# Swaps on a minibinder for an α-L-fucosidase C-terminal domain

The target is the α-L-fucosidase C-terminal domain-containing protein from Bacteroidales.

Target sequence: MPEYEQYPLLQLGEWLVTNGEAIYETRPWSVQQEGDAYFTAKGDYLYAIFLEWQGEEFRLKAIKPAEGSKITMLGVPGDLKWNWSESEGLTITYPRPKARPTSCSYAWSFKIKIK

Starting binder sequence: MLVKLEDLSLDEYLKEFRDLVLEAIRIIRDNAKKEKEIKDSGDPEAIEEIRKNFLKSMIRVLIILNWVAHYINQ

Structure prediction before any mutation:
């Protein structure tokens, strides 16, 4: 293995410790991708994995969360504010102090209850 | 853009999977070559951007492999 490729594999492994829940033992959801987001499903949960940071507002037209449910980002403590409407779909708000977790600069997984 | 893999025949599915894996391998090799060249230049911002793109590509490959594994095990 080329020396300069080993460092990124370690970073991928660290990402998987935190975010592997969104990949391991999941199934494809009926919609597999929307914009920069990729979807996997496990049990009553949908995982939306973004490959580009969207700022303080993440939009997903294909998803309706379970009423009254909580949305979190894997590896980040606390529930996130969200709203859903038929016309706009799902909007998730990530407040500015937490707008980009310092431990990851390349991919972010939301955990969303759909049932 | 919405992508649905469940509507493909087995042959179409295998072709799409092959094409995605080959593209991911190409991106990985290109980024590794660019990182080596730019590392010699000493531009840390350019090196970090190449590494981010490599990691995003690897995550995309992992997601696609998970989809394939699910399809195969049905």
């Amino acid at each position: 293995m080329p020396e300069y490729e080993q460092y990124p594999l370690l970073q991928l492994g660290e990402w998987l410790v935190t975010n592997g829940e969104a990949i391991y033992e999941t199934r494809p959801w009926s919609v597999q991708q929307e914009g920069d987001a990729y979807f996997t499903a496990k049990g009553d949960y949908l995982y939306a994995i973004f490959l580009e940071w969207q700022g303080e507002e993440f939009r997903l037209k294909a998803i309706k969360p379970a009423e009254g449910s909580k949305i979190t980002m894997l590896g980040v403590p606390g529930d996130l504010k969200w709203n859903w409407s038929e016309s706009e779909g799902l909007t998730i708000t990530y407040p500015r102090p937490k707008a980009r977790p310092t431990s990851c600069s390349y991919a972010w997984s939301f955990k969303i209850k759909i049932k | 853009m919405l992508v649905k893999l469940e509507d493909l025949s087995l042959d179409e599915y295998l072709k799409e999977f092959r094409d995605l894996v080959l593209e991911a391998i190409r991106i990985i090799r290109d980024n590794a070559k660019k990182e080596k060249e730019i590392k010699d230049s000493g531009d840390p911002e350019a090196i970090e951007e190449i590494r981010k793109n490599f990691l995003k590509s690897m995550i995309r490959v992992l997601i696609i492999l998970n989809w394939v594994a699910h399809y195969i095990n049905q």

Every structure and every verdict on binding below is a prediction, read from the interface of a computed model and not measured.

## 1. Met1His, Phe54Pro and Ile63Arg

This variant changes the binder's first loop residue, Met1His, and two residues of its helix 2, Phe54Pro and Ile63Arg. Together the swaps are predicted to be harmful, so the starting design remains the best design so far.

In that design, the binder's Met1 only grazes target Gln33, Glu34 and Gly35. Phe54 rests against target Pro8, and Ile63 against target Tyr38 and Ile49. With the swaps, the model finds no placement it can trust, so there are no new contacts to compare. Proline tends to disrupt helices and arginine brings charge to a largely nonpolar spot, so either may contribute, but the trial cannot separate them.

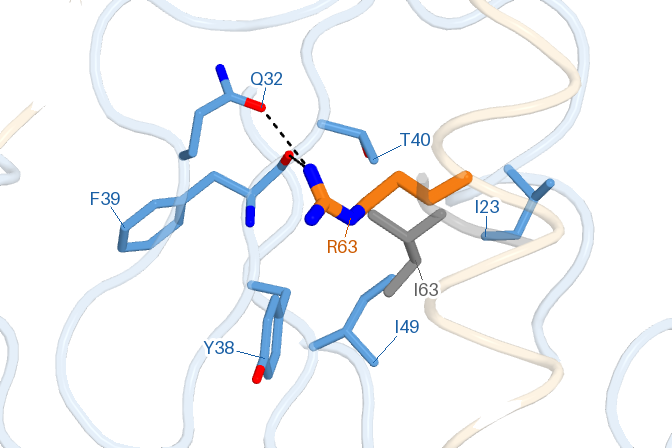
Close-up of Ile63Arg, with the old side chain in gray, the new one in orange and target residues Ile23, Gln32, Tyr38, Phe39, Thr40 and Ile49 in blue. Only one of the repeated predictions is pictured each time, with dashes for its possible hydrogen bonds; the text goes by what most predictions agree on, which may be fewer bonds.

## 2. Ala32Val, Lys56Phe and Arg60Gly

Here the binder takes Ala32Val in helix 1, with Lys56Phe and Arg60Gly in helix 2. The combination is predicted to be severely harmful, and none of it is kept.

Ala32 has only a faint contact with target Tyr4, but the other two residues do more. Lys56 forms a salt bridge with target Glu52, hydrogen-bonds to the backbone of target Leu51, and packs against Leu51 and Tyr106. Arg60 hydrogen-bonds to target Tyr38 and packs against Tyr38 and Leu51. The new complex has no reliable pose. A plausible reason is that phenylalanine cannot pair with Glu52's charge, while glycine has no side chain with which to replace arginine's contacts.

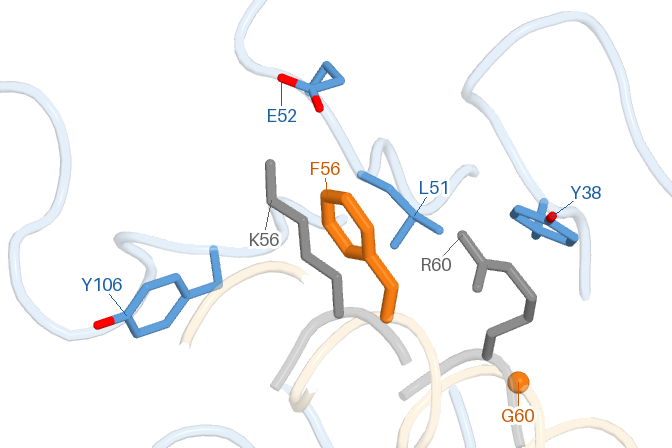
Close-up of Lys56Phe and Arg60Gly, with target residues Tyr38, Leu51, Glu52 and Tyr106.

## 3. Ala32Ile, Lys52Leu and Leu55Tyr

The swaps are Ala32Ile in the binder's helix 1, and Lys52Leu and Leu55Tyr in helix 2. This set is predicted to be harmless, neither a gain nor a loss, and the best design so far stands.

Ile32 makes no lasting contact with the target, where Ala32 made only a faint one. Lys52 sits near target Arg100, a like charge, and packs on target Ser105; Leu52 keeps Ser105 and adds Tyr106. Leu55 packs on target Pro8, Gln11, Leu12 and Tyr106, and Tyr55 holds all of these but Leu12. The modest gains and losses may simply offset one another.

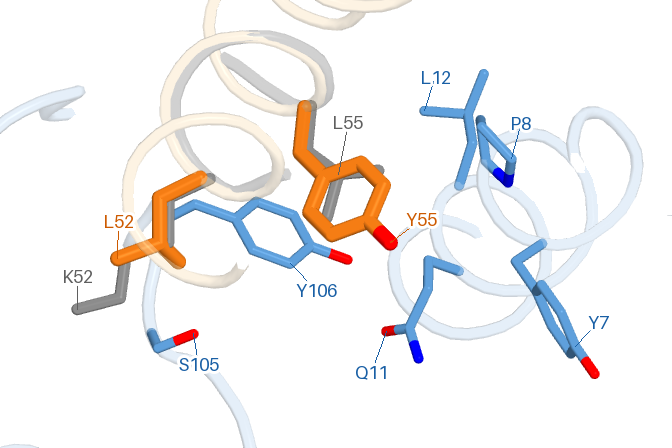
Close-up of Leu55Tyr and Lys52Leu, with target residues Tyr7, Pro8, Gln11, Leu12, Ser105 and Tyr106.

## 4. Met1Ile, Leu5Ala and Glu35Gln

Two swaps fall in the binder's opening loop, Met1Ile and Leu5Ala, and one in helix 1, Glu35Gln. Again the prediction is a harmless change, and the best design so far is unaltered.

Ile1 loses Met1's light touch on the target. Leu5 packs on target Gln32, whereas the smaller Ala5 only brushes target Trp29 and Ser30. Glu35 has no steady partner, and Gln35 finds just a weak one in target Tyr4. All three positions contribute little before or after, which fits the flat result.

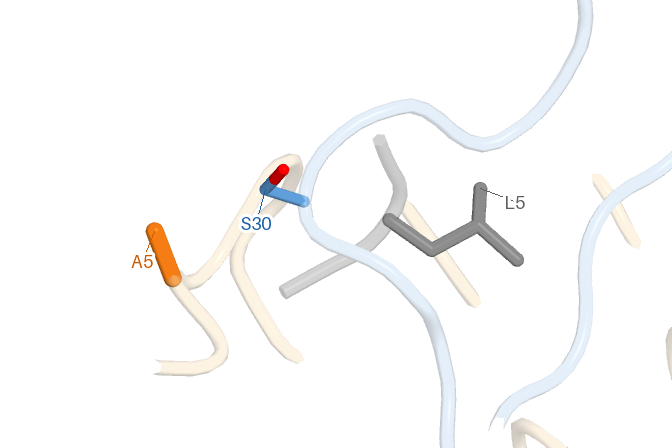
Close-up of Leu5Ala, with the old binder laid onto the new pose and target residue Ser30 drawn.

## 5. Ala32Leu and Ile59Met

This variant pairs Ala32Leu in the binder's helix 1 with Ile59Met in helix 2. It is predicted to be harmful, and both swaps are dropped.

Ala32 barely meets target Tyr4, so little was at stake there. Ile59 is more deeply involved, packing against target Trp15, Leu51 and Tyr106. The model gives no dependable pose for the new pair. Methionine is nonpolar too, so polarity does not account for the loss, and the contacts leave it unexplained.

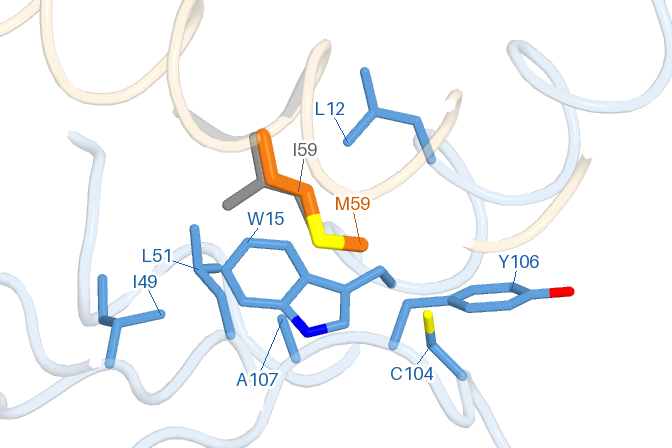
Close-up of Ile59Met, with target residues Leu12, Trp15, Ile49, Leu51, Cys104, Tyr106 and Ala107.

## 6. Leu55Val and Arg60Phe

Both swaps, Leu55Val and Arg60Phe, lie on the binder's helix 2. Their joint effect is predicted to be harmless, with no real movement either way, so the best design so far is retained.

The shorter Val55 keeps target Pro8 and Tyr106 but lets go of Gln11 and Leu12. Phe60 loses arginine's hydrogen bond to target Tyr38, yet still packs on Tyr38 and Leu51. Nearby, the binder's Lys56 gives up packing on target Leu51 and gains a hydrogen bond to the backbone of Tyr106, while Met58 reaches target Pro8. Phenylalanine's bulk probably preserves enough packing to make up for the lost hydrogen bond.

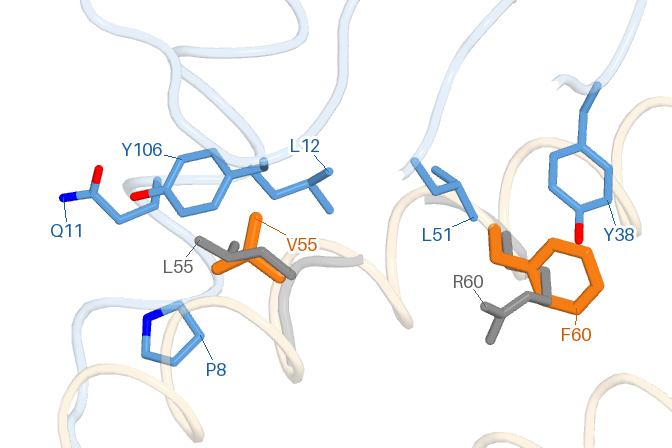
Close-up of Leu55Val and Arg60Phe, with target residues Pro8, Gln11, Leu12, Tyr38, Leu51 and Tyr106.

## 7. Met1Phe and Leu55Phe

One swap is in the binder's opening loop, Met1Phe, and the other in helix 2, Leu55Phe. The pair is predicted to be hugely helpful. Both are carried forward, so the best design so far now has Phe1 and Phe55.

Phe1 packs on target Tyr38, where Met1 had only weak contacts. Phe55 keeps target Gln11, Leu12 and Tyr106, gives up Pro8 and gains Trp15. Elsewhere, binder Ile28 reaches target Leu9, Ile63 reaches Thr40, and Lys52 forms a salt bridge with Glu52. There are costs: Lys56 loses its hydrogen bond to the backbone of target Leu51, and Asn66 loses its hydrogen bonds to Thr26. Larger aromatic side chains meeting aromatic target residues may explain the gain, though the two swaps' shares are unknown.

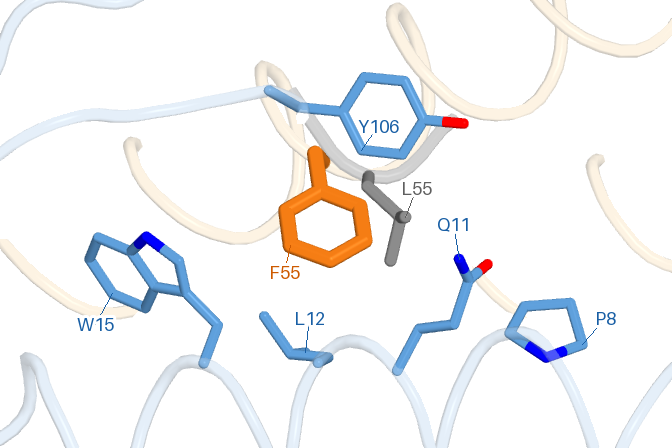
Close-up of Leu55Phe, with target residues Pro8, Gln11, Leu12, Trp15 and Tyr106.

## 8. Glu35Met, Ile38Val and His70Tyr

The binder's helix 1 takes Glu35Met and Ile38Val, and helix 2 takes His70Tyr. The set is predicted to be harmless but no improvement, so it is not adopted.

Met35 packs on target Tyr4, firmer than Glu35's slight touch on Tyr4 and Pro8. Position 38 of the binder has no steady target contact with either residue. Tyr70 packs on target Arg27, just as His70 does. Binder Ile28 gains target Glu5 while Arg51 loses Tyr7. With so little changed, a level result is unsurprising.

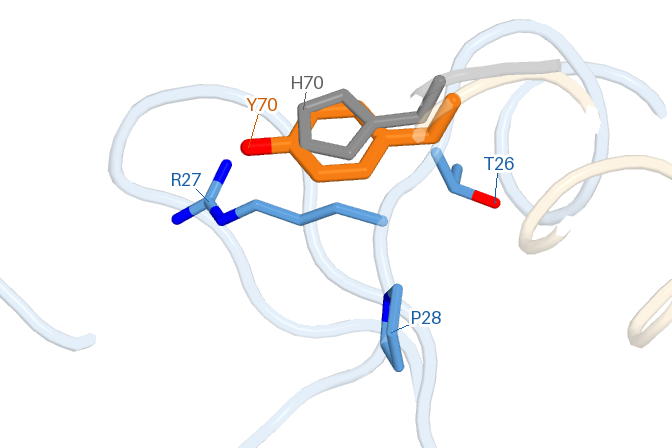
Close-up of His70Tyr, with target residues Thr26, Arg27 and Pro28.

## 9. Val3Thr, Leu62Phe and Tyr71Thr

Val3Thr is in the binder's opening loop; Leu62Phe and Tyr71Thr are in helix 2. Together they are predicted to be gravely harmful, and the best design so far keeps its original residues.

Val3's backbone hydrogen-bonds to target Gln32, a link that is gone with Thr3. Tyr71 packs on target Pro28, but Thr71 has no steady contact. Phe62, by contrast, keeps target Leu12 and Leu16 and adds Ile23, so its contacts show no fault. Farther off, binder Ala32 loses target Tyr4 and Glu5. Threonine's small size may account for the loss at position 71.

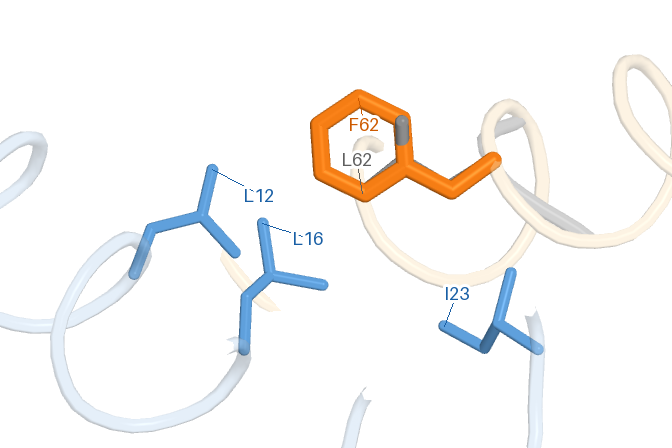
Close-up of Leu62Phe, with target residues Leu12, Leu16 and Ile23.

## 10. Lys36Tyr, Phe55Met and His70Tyr

This variant brings Lys36Tyr in the binder's helix 1, and Phe55Met and His70Tyr in helix 2. It is predicted to be clearly helpful. All three swaps are carried forward, joining Phe1 in the best design so far.

Lys36 packs on target Tyr4; Tyr36 does too, and adds target Met1. Met55 covers the same four residues as Phe55: target Gln11, Leu12, Trp15 and Tyr106. Tyr70 keeps Arg27 and adds Pro28. Binder Ile28 gains target Glu5, Glu35 gains Tyr4, and Arg51 trades Tyr7 for Pro8. Against that, Lys52 loses its salt bridge with target Glu52, and Lys56 its packing on Leu51. The extra contacts of the two tyrosines may help, but no single swap can claim the gain.

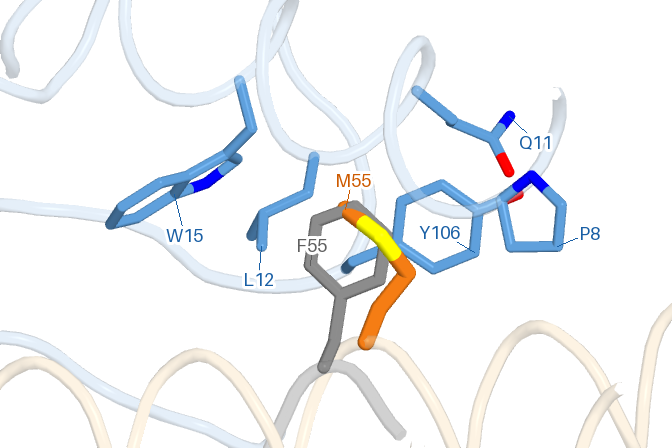
Close-up of Phe55Met, with target residues Pro8, Gln11, Leu12, Trp15 and Tyr106.

## 11. Leu2His, Glu48Asp and Trp67Phe

The swaps are Leu2His in the binder's opening loop, and Glu48Asp and Trp67Phe in helix 2. The outcome is predicted to be very harmful, and the best design so far is unchanged.

Leu2's backbone hydrogen-bonds to target Gln32 and its side chain packs on Gln33 and Tyr38; His2 holds none of this. Glu48 hydrogen-bonds to target Tyr106, while the shorter Asp48 scarcely reaches it. Trp67 packs on target Pro28 and Gln32 and hydrogen-bonds to the backbone of Phe39. Phe67 packs on Arg27, Pro28 and Thr40 but, lacking a polar group, cannot replace that bond. Binder Arg51 also loses target Pro8 and its hydrogen bond to Gln11. The broad loss of polar contacts is a likely cause.

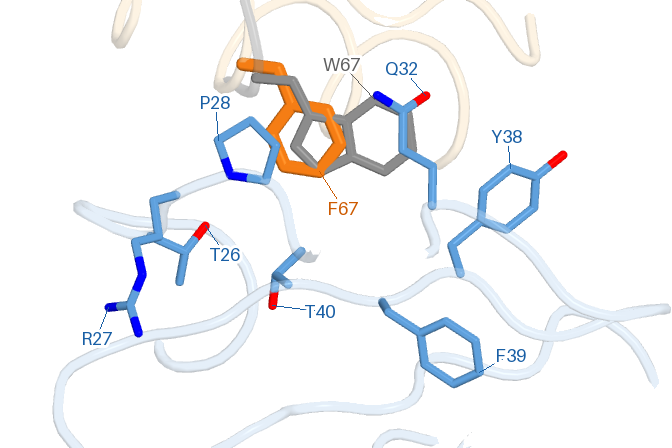
Close-up of Trp67Phe, with target residues Thr26, Arg27, Pro28, Gln32, Tyr38, Phe39 and Thr40.

## 12. Arg51Met and Met55Phe

Both swaps, Arg51Met and Met55Phe, are on the binder's helix 2. They are predicted to be strongly harmful as a pair, and neither is kept.

Arg51 packs on target Pro8 and Gln11 and hydrogen-bonds to Gln11. Met51 packs on Tyr7 and Pro8 instead, without the hydrogen bond. Phe55 retains all of Met55's contacts and adds target Ala107, so position 55 looks sound on contacts alone. Binder Ile28 loses target Glu5 and Leu9, and Leu2 loses Tyr38. Methionine's inability to replace arginine's polar contact may matter, though it hardly explains so large a drop.

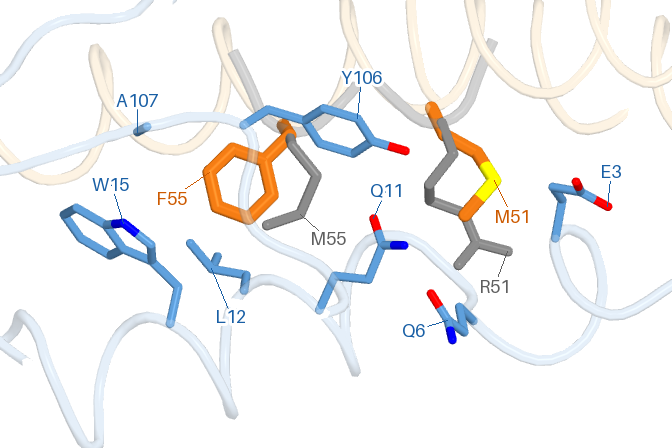
Close-up of Met55Phe and Arg51Met, with target residues Glu3, Gln6, Gln11, Leu12, Trp15, Tyr106 and Ala107.

## 13. Leu2Asn, Lys52Phe and Ile63Met

Leu2Asn changes the binder's opening loop, while Lys52Phe and Ile63Met change helix 2. The prediction is a markedly harmful result, leaving the best design so far as it was.

Asn2 hydrogen-bonds through its side chain to the backbone of target Gln32 and Gln33, but loses Leu2's packing on Gln33 and Tyr38. Phe52 keeps target Tyr106 and adds Trp108. Met63 keeps Ile23 and Tyr38 but exchanges Ile49 for Thr40. On helix 1, binder Ile28 loses target Glu5 and Leu9, and Ala32 loses Glu5. The swapped positions still make good contacts, so the size of the loss is not explained by them.

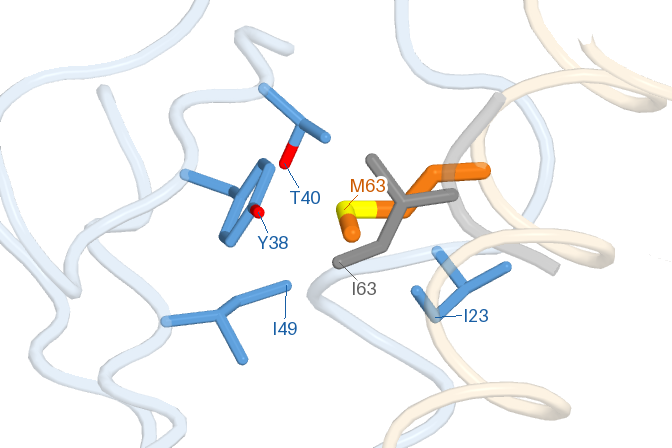
Close-up of Ile63Met, with target residues Ile23, Tyr38, Thr40 and Ile49.

## 14. Val3Leu and Trp67Phe

The binder takes Val3Leu in its opening loop and Trp67Phe in helix 2. This pair is predicted to be harmful, and the best design so far keeps Val3 and Trp67.

Leu3 only skims target Gln32, without the backbone hydrogen bond seen with Val3. Phe67 packs on target Arg27, Pro28 and Thr40, but loses Gln32 and the hydrogen bond to the backbone of Phe39. The binder's Leu2 also loses its backbone hydrogen bond to Gln32, though it now packs there. Fewer hydrogen bonds offer a reasonable explanation, with the blame shared between the swaps.

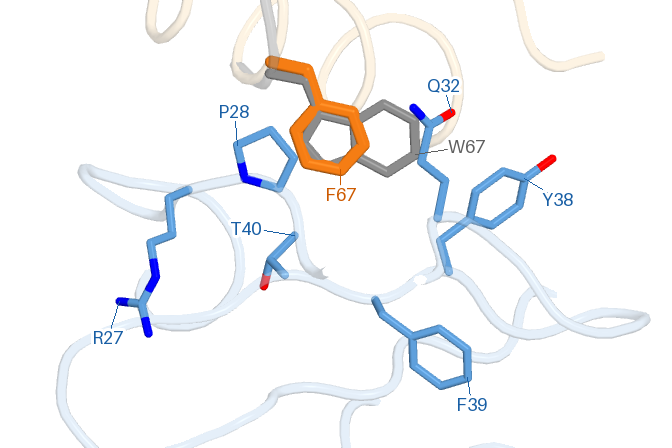
Close-up of Trp67Phe, with target residues Arg27, Pro28, Gln32, Tyr38, Phe39 and Thr40.

## 15. Lys39Leu, Met55Gln and Asn66Phe

Lys39Leu lies in the loop between the binder's helices; Met55Gln and Asn66Phe lie in helix 2. The three are predicted to be profoundly harmful together, and all are discarded.

Lys39 packs on target Tyr4, while Leu39 has no steady contact. Gln55 hydrogen-bonds to the backbone of target Pro8 and Leu12, but no longer packs on Leu12 or Trp15. Asn66 hydrogen-bonds to Thr26 and to the backbone of Ile23 and Thr26; Phe66 packs on Ile23 and Tyr24 with no such bonds. Binder Leu2 and Val3 lose their backbone hydrogen bonds to target Gln32 as well. A polar side chain in a greasy site and a nonpolar one in a polar site are both plausible culprits.

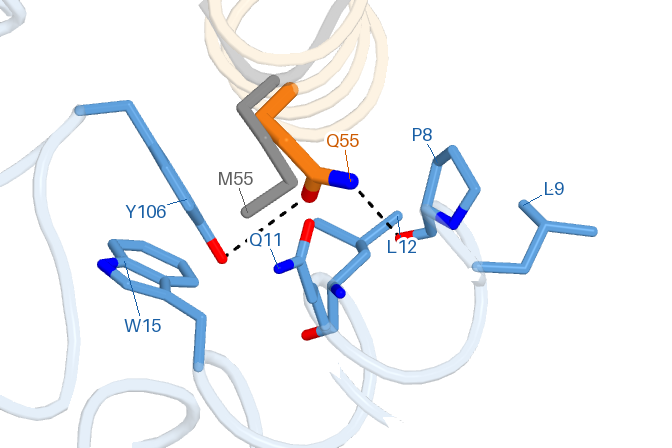
Close-up of Met55Gln, with target residues Pro8, Leu9, Gln11, Leu12, Trp15 and Tyr106.

## 16. Met55Leu, Ile63Phe and Asn66His

All three swaps, Met55Leu, Ile63Phe and Asn66His, are on the binder's helix 2. The variant is predicted to be extremely harmful, and nothing from it is carried forward.

Before the swaps, Met55 packs on target Gln11, Leu12, Trp15 and Tyr106, and Ile63 on Ile23, Tyr38 and Ile49. Asn66 holds its hydrogen bonds to target Ile23 and Thr26. Afterward the model offers no trustworthy pose. Leucine and phenylalanine are both nonpolar, so polarity is no explanation at those two positions, and the cause stays open.

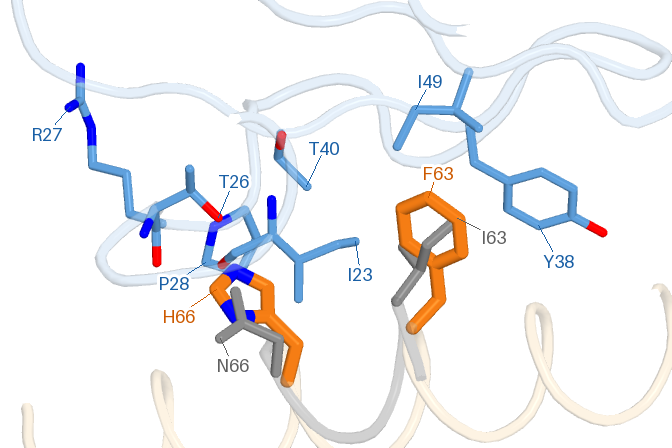
Close-up of Asn66His and Ile63Phe, with target residues Ile23, Thr26, Arg27, Pro28, Tyr38, Thr40 and Ile49.

## The best design overall

The best design is the variant from trial 10. It differs from the start by Met1Phe, Lys36Tyr, Leu55Met and His70Tyr, and is predicted to bind far better.

Final binder sequence: FLVKLEDLSLDEYLKEFRDLVLEAIRIIRDNAKKEYEIKDSGDPEAIEEIRKNFMKSMIRVLIILNWVAYYINQ

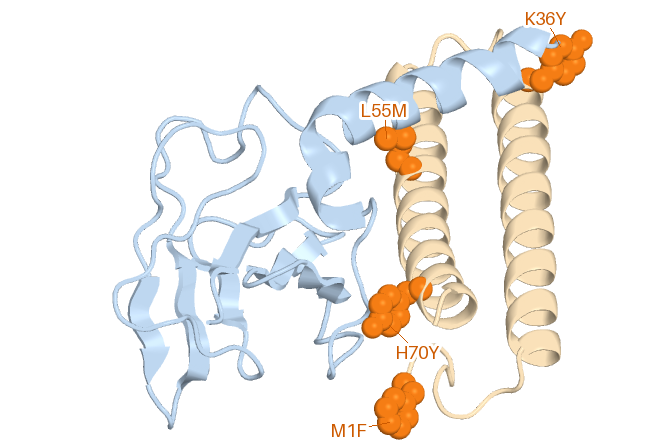
The whole final complex, with the target pale blue, the binder pale orange and the side chains that differ from the start shown as orange spheres.

## What this target wants from a binder

The predictions favor a helix whose nonpolar side chains cover the target's Pro8, Leu12, Trp15 and Tyr106. Position 55 of the binder is central: methionine and phenylalanine both appear in improved designs, though phenylalanine also appears in a losing pair, and glutamine only in a losing set. Isoleucine is favored at 59 and 63, where every replacement tried belongs to a losing variant.

Around that core, polar partners seem worth keeping: Glu48 for target Tyr106, Arg51 for Gln11, Lys56 for Glu52, Asn66 for Ile23 and Thr26, and Trp67 for the backbone of Phe39. Position 60 is more forgiving, since phenylalanine is tolerated there beside Leu55Val. In the opening loop, Leu2 and Val3 supply backbone hydrogen bonds to target Gln32, and every set that changes either one loses.

At the edges, aromatic residues are favored: Phe1 near target Tyr38, Tyr36 near Met1 and Tyr4, and Tyr70 and Tyr71 near Arg27 and Pro28. Positions 5, 35 and 38 appear tolerant in the few swaps tried.

The changes to avoid are proline within helix 2, charge at position 63, and loss of the polar side chains at 66 and 67. These remain cautions, because every variant combined swaps and none was tested alone.